Nanobody mutations at the interface with the molybdopterin synthase sulfur carrier subunit

Target, the molybdopterin synthase sulfur carrier subunit: MPVTVRYFAGARAAAGVDSETRDAGTLDELVGQLVASHGERLEKVLTACSFLVDGTSTRDRSLALAPGAVVDVLPPFAGG

Starting nanobody binder, numbered sequentially rather than by an antibody scheme: QVQLVESGGALVQPGGSLRLSCAASGFSDALIIESWYRQAPGKEREWVAAIRKQGGFTSYEDSVKGRFTISRDDARNTVYLQMNSLKPEDTAVYYCARDEILGRTFYLYWGQGTQVTVSS

In silico complex, binder last:
Amino acid sequence: MPVTVRYFAGARAAAGVDSETRDAGTLDELVGQLVASHGERLEKVLTACSFLVDGTSTRDRSLALAPGAVVDVLPPFAGG
Amino acid sequence: QVQLVESGGALVQPGGSLRLSCAASGFSDALIIESWYRQAPGKEREWVAAIRKQGGFTSYEDSVKGRFTISRDDARNTVYLQMNSLKPEDTAVYYCARDEILGRTFYLYWGQGTQVTVSS
Repeated sequence: MPVTVRYFAGARAAAGVDSETRDAGTLDELVGQLVASHGERLEKVLTACSFLVDGTSTRDRSLALAPGAVVDVLPPFAGG
Repeated sequence: QVQLVESGGALVQPGGSLRLSCAASGFSDALIIESWYRQAPGKEREWVAAIRKQGGFTSYEDSVKGRFTISRDDARNTVYLQMNSLKPEDTAVYYCARDEILGRTFYLYWGQGTQVTVSS
């Protein structure tokens, strides 16, 4: 099963879609495919964004993605 | 069910200021991202700013950075957009939106919009 990608806030604006599906085995592979498909605007967001994989936050871009995983792309946030 | 109600839209002169409000009803344990979007006549809706309820972290579209500030009043469950140094190109219907992320499920809620017009 492919991975489902969901975009939020500025990431959604940069991607131009709310969600999509991809065949990727790791988060790093997924990011590469998204950059290749969407170009510079999304690449800029992905450099600093946060990810949730099946609702769990991760900073490990080498993380293996199970078939059917849901990846949430949260735009870069600053301050607090 | 969450309901979002915007207010504060008005006609202002260039260089003026407005504060938009988005009152939310409802309760959720989800990860919550609240955003402002805008849509000018004949254009696609565009994202303006977002705030993550948990932690208060913010993000802005480049064209509004330094002029607009998003903030939240937790007691009133209300999100604000303070708009300063307004320009004619800021003219649009402004919508608040709320994304709720709960595990593999998510919900997206929209307000009905409030009109901001910047004209001399």

All structures and effects on binding described here are computed predictions, not experimental measurements.

1. Binder Ala50 rests against target Phe77, and binder Arg104 forms a salt bridge with target Asp54 while contacting Arg6, Gly68 and Val70. What is the predicted net effect of methionine in place of Ala50 and histidine in place of Arg104? Result: A net loss in predicted binding, so the starting design remains the baseline. No reliable pose emerges; the shorter, mostly neutral histidine probably cannot keep the salt bridge.

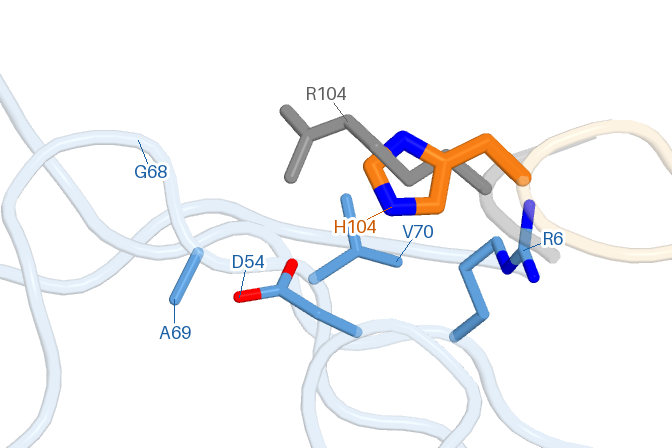
Histidine (orange) in place of Arg104 (gray), with target Arg6, Asp54, Gly68 and Val70 (blue). Only one of the repeated predictions is pictured each time, with dashes for its possible hydrogen bonds; the text follows the consensus of the predictions, so the two can differ.

2. Binder Ile101 lies against target Phe8 and Leu52, while binder Ser35 and Gly103 only graze the target. Is predicted binding lost with leucine in place of Ser35, methionine in place of Ile101 and tyrosine in place of Gly103? Result: Yes, it declines sharply. The complex cannot be modelled confidently, perhaps because the new side chains lack room.

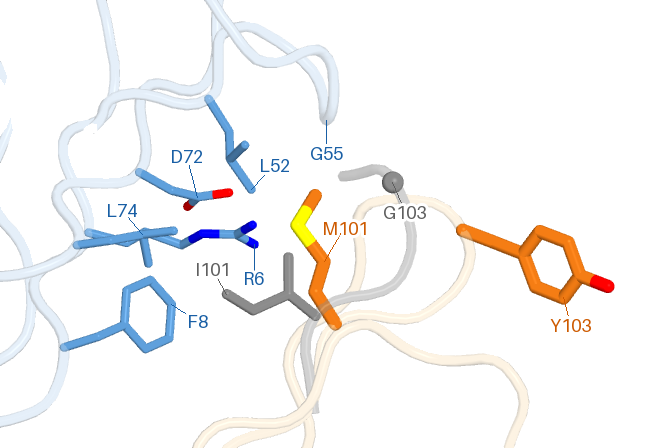
Met101 and Tyr103 overlaid on the baseline pose, near target Arg6, Phe8, Leu52 and Asp72.

3. Binder Phe57 lies along the target's tail, Phe77 to Gly80, and binder Phe106 meets target Arg6 and Phe8. Should methionine in place of Phe57, leucine in place of Phe106 and phenylalanine in place of the noncontacting Asp29 be avoided? Result: No, they boost predicted binding, and this mutant becomes the baseline. Leu106 keeps both partners, while Met57 covers only Phe77 and Ala78. Neither site seems to need a ring, but the contacts do not explain the gain.

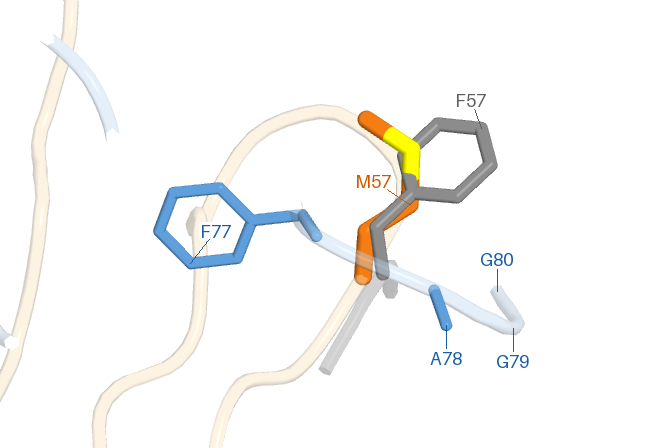
Methionine in place of Phe57, beside target Phe77 to Gly80.

4. Binder Met57 contacts target Phe77 and Ala78; binder Gly56 and Thr105 just brush target Gly80 and Arg6, respectively. What is the predicted net effect of lysine in place of Gly56, glutamine in place of Met57 and isoleucine in place of Thr105? Result: A net gain in predicted binding, and all three mutations join the baseline. Their own contacts are unchanged. The benefit may be indirect: binder Ile33 now reaches target Phe77, binder Tyr37 hydrogen-bonds to target Ala9, and binder Glu44 pairs with target Arg41.

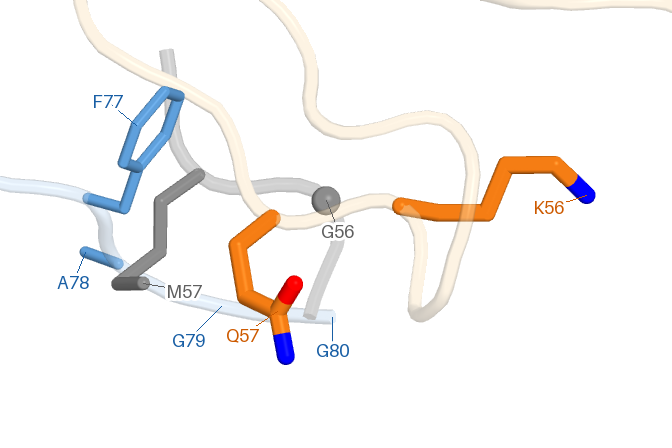
Glutamine in place of Met57 and lysine in place of Gly56, beside target Phe77 to Gly80.

5. Binder Arg52 leans on target Phe77, binder Lys56 grazes target Gly80, and binder Arg104 pairs with target Asp54. Is predicted binding lost with tryptophan in place of Arg52, serine in place of Lys56 and histidine in place of Arg104? Result: Yes, it declines. Trp52 adds contacts with target Leu74 and Pro75, but His104 offers Asp54 a hydrogen bond instead of a salt bridge. Losing that charge pair may outweigh the extra packing.

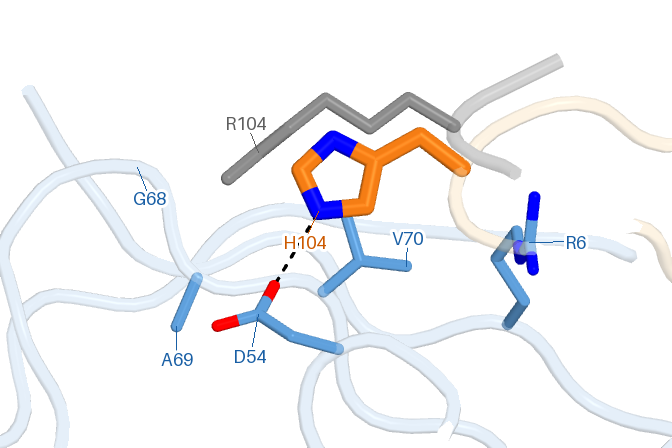
Histidine in place of Arg104, near target Arg6, Asp54 and Val70.

6. Binder Asp99 touches target Phe8 and forms a salt bridge with target Arg12; binder Arg104 pairs with target Asp54, and binder Gly55 skims target Gly80. Should alanine in place of Gly55 and leucine in place of both Asp99 and Arg104 be avoided? Result: Yes, predicted binding drops steeply. No dependable pose is found, plausibly because two salt bridges disappear together.

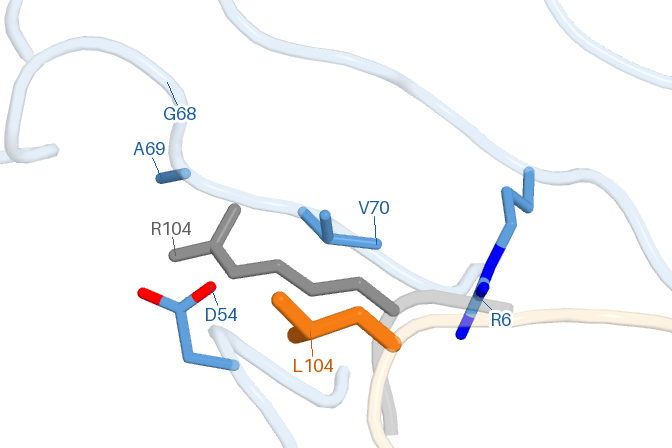
Leu104 overlaid on the baseline pose, near target Arg6, Asp54 and Val70.

7. Binder Arg52 contacts target Phe77, binder Thr58 shares a backbone hydrogen bond with target Ala78, and binder Asp99 pairs with target Arg12. What is the predicted net effect of lysine in place of both Arg52 and Asp99, with asparagine in place of Thr58? Result: A large net loss in predicted binding. The pose is uncertain, but repulsion between Lys99 and Arg12 is a likely contributor.

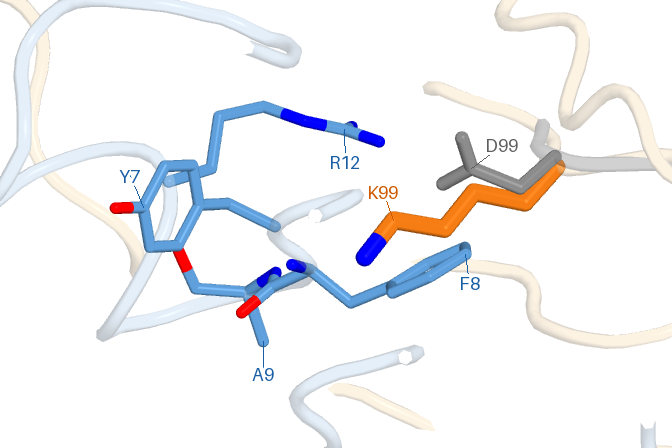
Lys99 overlaid on the baseline pose, near target Phe8, Ala9 and Arg12.

8. Binder Ser59 hydrogen-bonds to the backbone of target Pro76 and, like binder Arg52, touches target Phe77; binder Ile105 grazes target Arg6. Is predicted binding lost with isoleucine in place of Arg52, phenylalanine in place of Ser59 and glutamine in place of Ile105? Result: Yes, it declines. Ile52 and Gln105 keep the old contacts. Phe59 lies against target Pro75 and Pro76 but lacks a hydroxyl for the hydrogen bond, which may explain the loss.

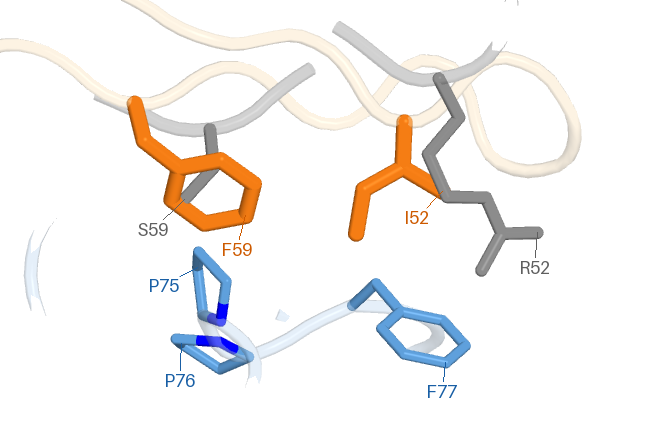
Phenylalanine in place of Ser59 and isoleucine in place of Arg52, beside target Pro75 to Phe77.

9. Binder Thr58 bonds to target Ala78, binder Arg104 engages target Arg6, Asp54, Gly68 and Val70, and binder Leu108 touches target Arg12. Should serine in place of both Thr58 and Arg104, with tyrosine in place of Leu108, be avoided? Result: Yes, predicted binding drops. Ser58 and Tyr108 retain their partners, whereas Ser104 keeps only the backbone bond to Arg6, suggesting that arginine's reach and charge matter.

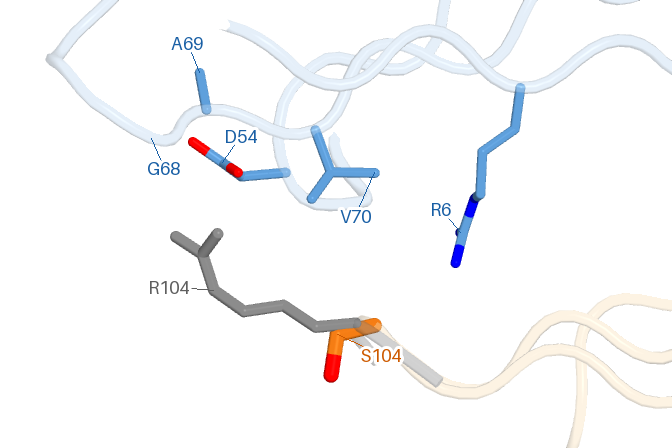
Serine in place of Arg104, near target Arg6, Asp54, Gly68 and Val70.

10. Binder Ile51 scarcely reaches target Phe77, while binder Leu106 sits against target Arg6 and Phe8. What is the predicted net effect of arginine in place of Ile51 and asparagine in place of Leu106? Result: A large net loss in predicted binding, which the unchanged contacts do not explain. Polar asparagine may suit the Phe8 ring poorly, or Arg51 may disturb the nanobody's own packing.

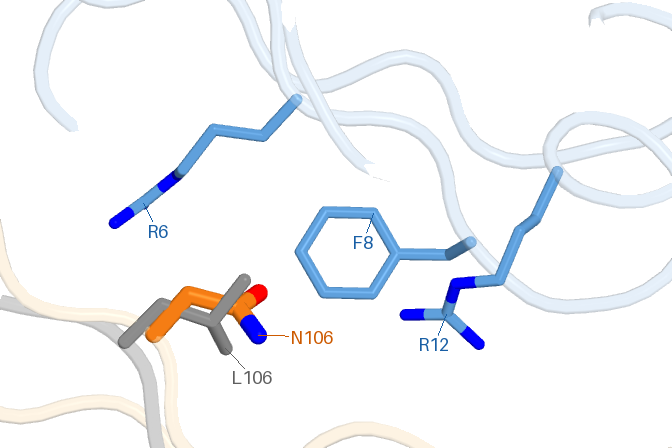
Asparagine in place of Leu106, near target Arg6, Phe8 and Arg12.

11. Binder Gln57 contacts target Phe77 and Ala78, and binder Leu106 contacts target Arg6 and Phe8. Is predicted binding lost with isoleucine in place of Gln57 and aspartate in place of Leu106? Result: Yes, it falls sharply, and no convincing pose remains. Burying a charge against Phe8 may cost more than any attraction to Arg6 returns.

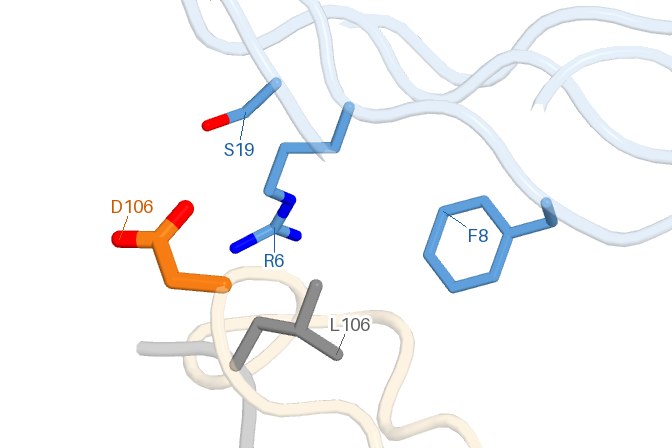
Asp106 overlaid on the baseline pose, near target Arg6, Phe8 and Ser19.

12. Binder Gln57 rests on the target's tail, and binder Asp99 meets target Phe8 and Arg12. Should tyrosine in place of Gln57 and methionine in place of Asp99 be avoided? Result: Yes, predicted binding drops greatly, leaving the pose unresolved. Position 57 holds a ring in the starting design, so removal of the aspartate is the likelier cause.

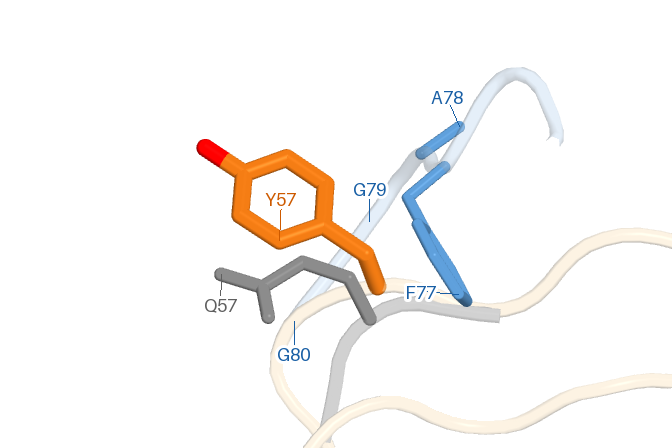
Tyr57 overlaid on the baseline pose, beside target Phe77 to Gly80.

13. Binder Thr58 bonds backbone to backbone with target Ala78, and binder Ile105 brushes target Arg6. What is the predicted net effect of methionine in place of Thr58 and tyrosine in place of Ile105? Result: A net loss in predicted binding. Both contacts persist, but those that binder Ile33, Tyr37 and Glu44 gain in mutant 4 vanish, possibly through a small shift in the fit.

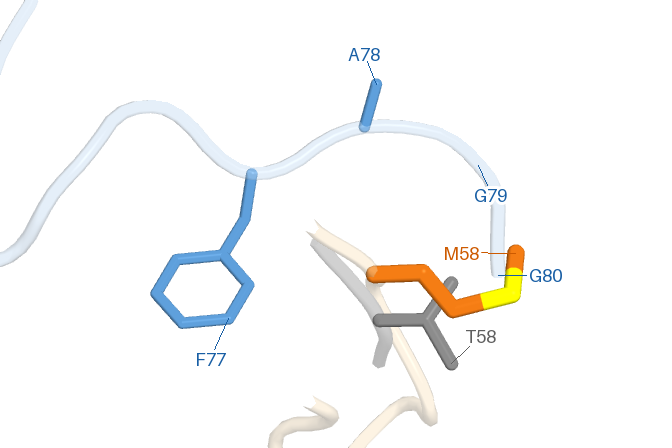
Methionine in place of Thr58, beside target Phe77 to Gly80.

14. Binder Gln57 and Thr58 hold the target's tail, and binder Arg104 pairs with target Asp54. Is predicted binding lost with leucine in place of Gln57, isoleucine in place of Thr58 and tryptophan in place of Arg104? Result: Yes, it declines steeply. The binder cannot be placed reliably. Tryptophan cannot supply the salt bridge, and the other mutations may also loosen the tail.

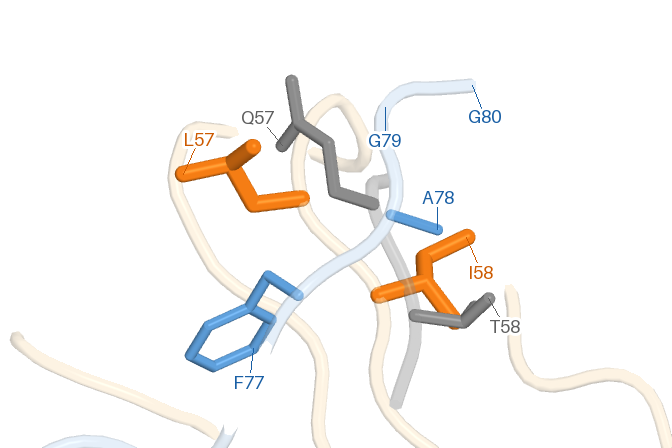
Leu57 and Ile58 overlaid on the baseline pose, beside target Phe77 to Gly80.

15. Binder Arg52 lies against target Phe77, and binder Leu108 against target Arg12. Should leucine in place of Arg52 and lysine in place of Leu108 be avoided? Result: No, they boost predicted binding, and both enter the baseline. Binder Leu52 keeps the Phe77 contact, while Lys108 has no lasting partner. Binder Ile101 and Arg104 regain packing against target Leu52 and Asp54, respectively, though binder Tyr37 loses its hydrogen bonds to the target. Leucine may fit the Phe77 ring particularly well, but neither mutation is tested alone.

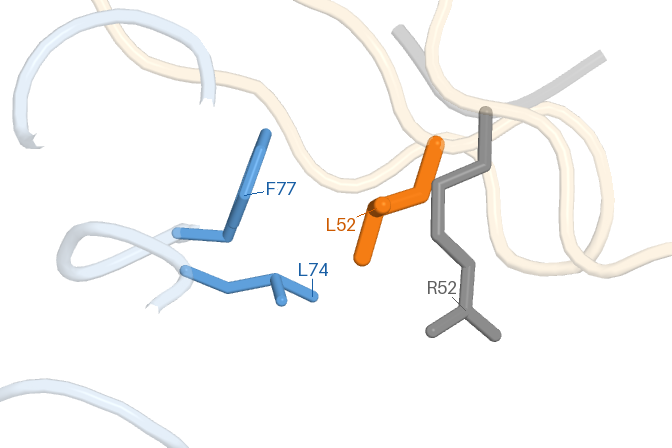
Leucine in place of Arg52, beside target Leu74 and Phe77.

16. Binder Ser59 hydrogen-bonds to target Pro76, and binder Leu106 touches target Arg6 and Phe8. What is the predicted net effect of tyrosine in place of Ser59 and isoleucine in place of Leu106? Result: A large net loss in predicted binding, with no trustworthy pose. As in mutant 8, a ring at 59 probably forfeits serine's hydrogen bond; isoleucine's different branching may add to the cost.

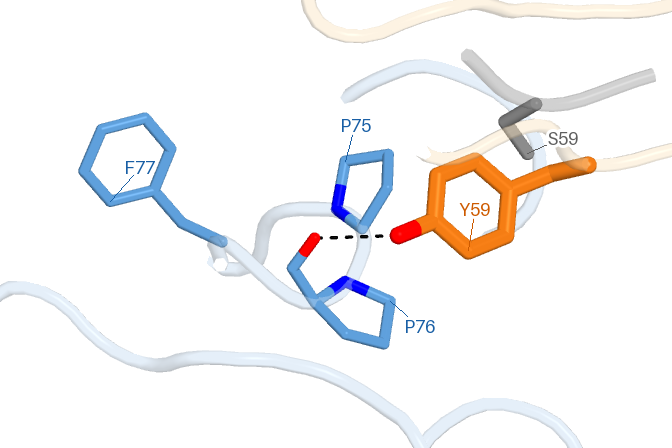
Tyr59 overlaid on the baseline pose, beside target Pro75 to Phe77.

17. Binder Lys56, Gln57 and Thr58 line the target's tail, with Thr58 bonded to target Ala78. Is predicted binding lost with histidine in place of Lys56, proline in place of Gln57 and isoleucine in place of Thr58? Result: Yes, it falls sharply. Pro57 now meets target Pro76 and Phe77, the Ala78 bond disappears, and binder Ala50 and Ser59 lose contacts with the tail. Proline's rigid backbone may push this segment out of alignment.

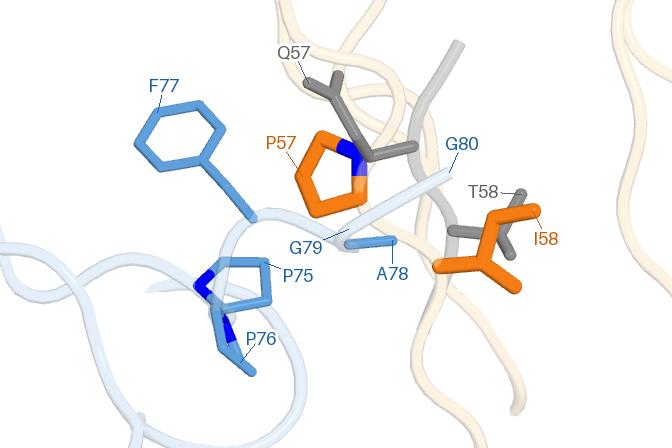
Proline in place of Gln57 and isoleucine in place of Thr58, beside target Pro75 to Gly80.

18. Binder Ile101 contacts target Phe8, Leu52 and Asp72; binder Arg104 engages target Arg6, Asp54, Gly68 and Val70; binder Ile105 grazes target Arg6. Should leucine in place of Ile101, tyrosine in place of Arg104 and proline in place of Ile105 be avoided? Result: Yes, predicted binding drops greatly. Leu101 loses target Leu52, Tyr104 only skims Arg6, and Pro105 makes no stable contact. Losing arginine's network probably hurts, and proline may also distort the loop.

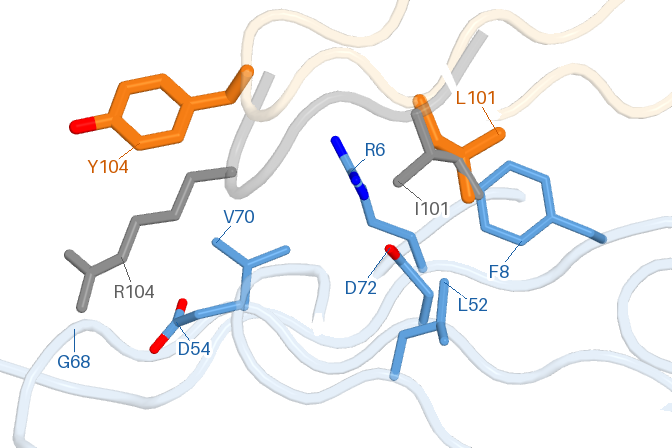
Leucine in place of Ile101 and tyrosine in place of Arg104, near target Arg6, Phe8, Leu52 and Asp54.

19. Binder Thr58 bonds to target Ala78 and binder Ile105 brushes target Arg6; binder Asp99 touches target Phe8, without its earlier salt bridge. What is the predicted net effect of methionine in place of Thr58, isoleucine in place of Asp99 and glutamate in place of Ile105? Result: A large net loss in predicted binding. With no credible pose the cause is unclear, though aspartate may also support the loop's shape.

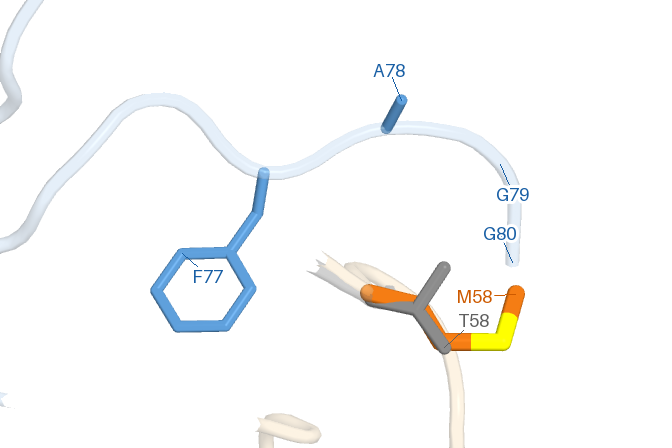
Met58 overlaid on the baseline pose, beside target Phe77 to Gly80.

The best design is mutant 15, which carries Phe29, Leu52, Lys56, Gln57, Ile105, Leu106 and Lys108 and is predicted to bind far better than the start: QVQLVESGGALVQPGGSLRLSCAASGFSFALIIESWYRQAPGKEREWVAAILKQGKQTSYEDSVKGRFTISRDDARNTVYLQMNSLKPEDTAVYYCARDEILGRILYKYWGQGTQVTVSS

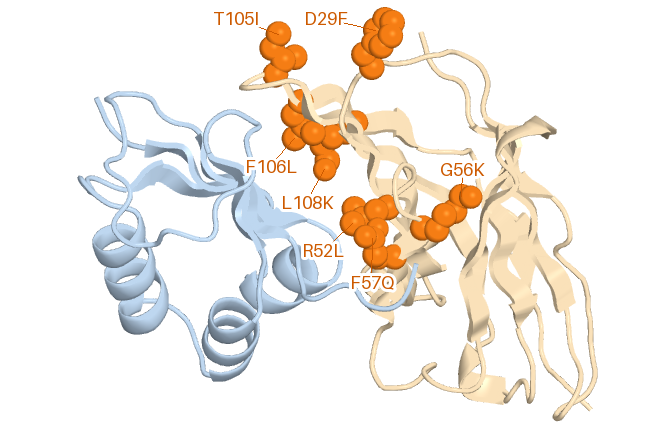
The whole final complex, with the target pale blue, the binder pale orange and side chains that differ from the start as orange spheres.

The predictions favor a binder that holds two regions of this target. On the face around target Arg6 and Phe8, they favor binder Arg104, whose length and charge suit target Asp54, supported by nonpolar packing from binder Ile33, Trp47, Ile101 and Leu106. They also favor keeping binder Asp99: every mutant replacing it fares far worse, although its salt bridge is absent from the best design.

Along the target's tail, they favor binder Ala50 and Leu52 against target Phe77, a small hydrogen-bond donor at 59 for target Pro76, and Gln57 and Thr58 with the backbone aligned to target Ala78.

They disfavor removing the charge at binder position 104, removing or reversing it at 99, rings at 59, polar side chains at 106 and proline in the contacting loops. Because every mutant combines mutations, each of these preferences remains an inference.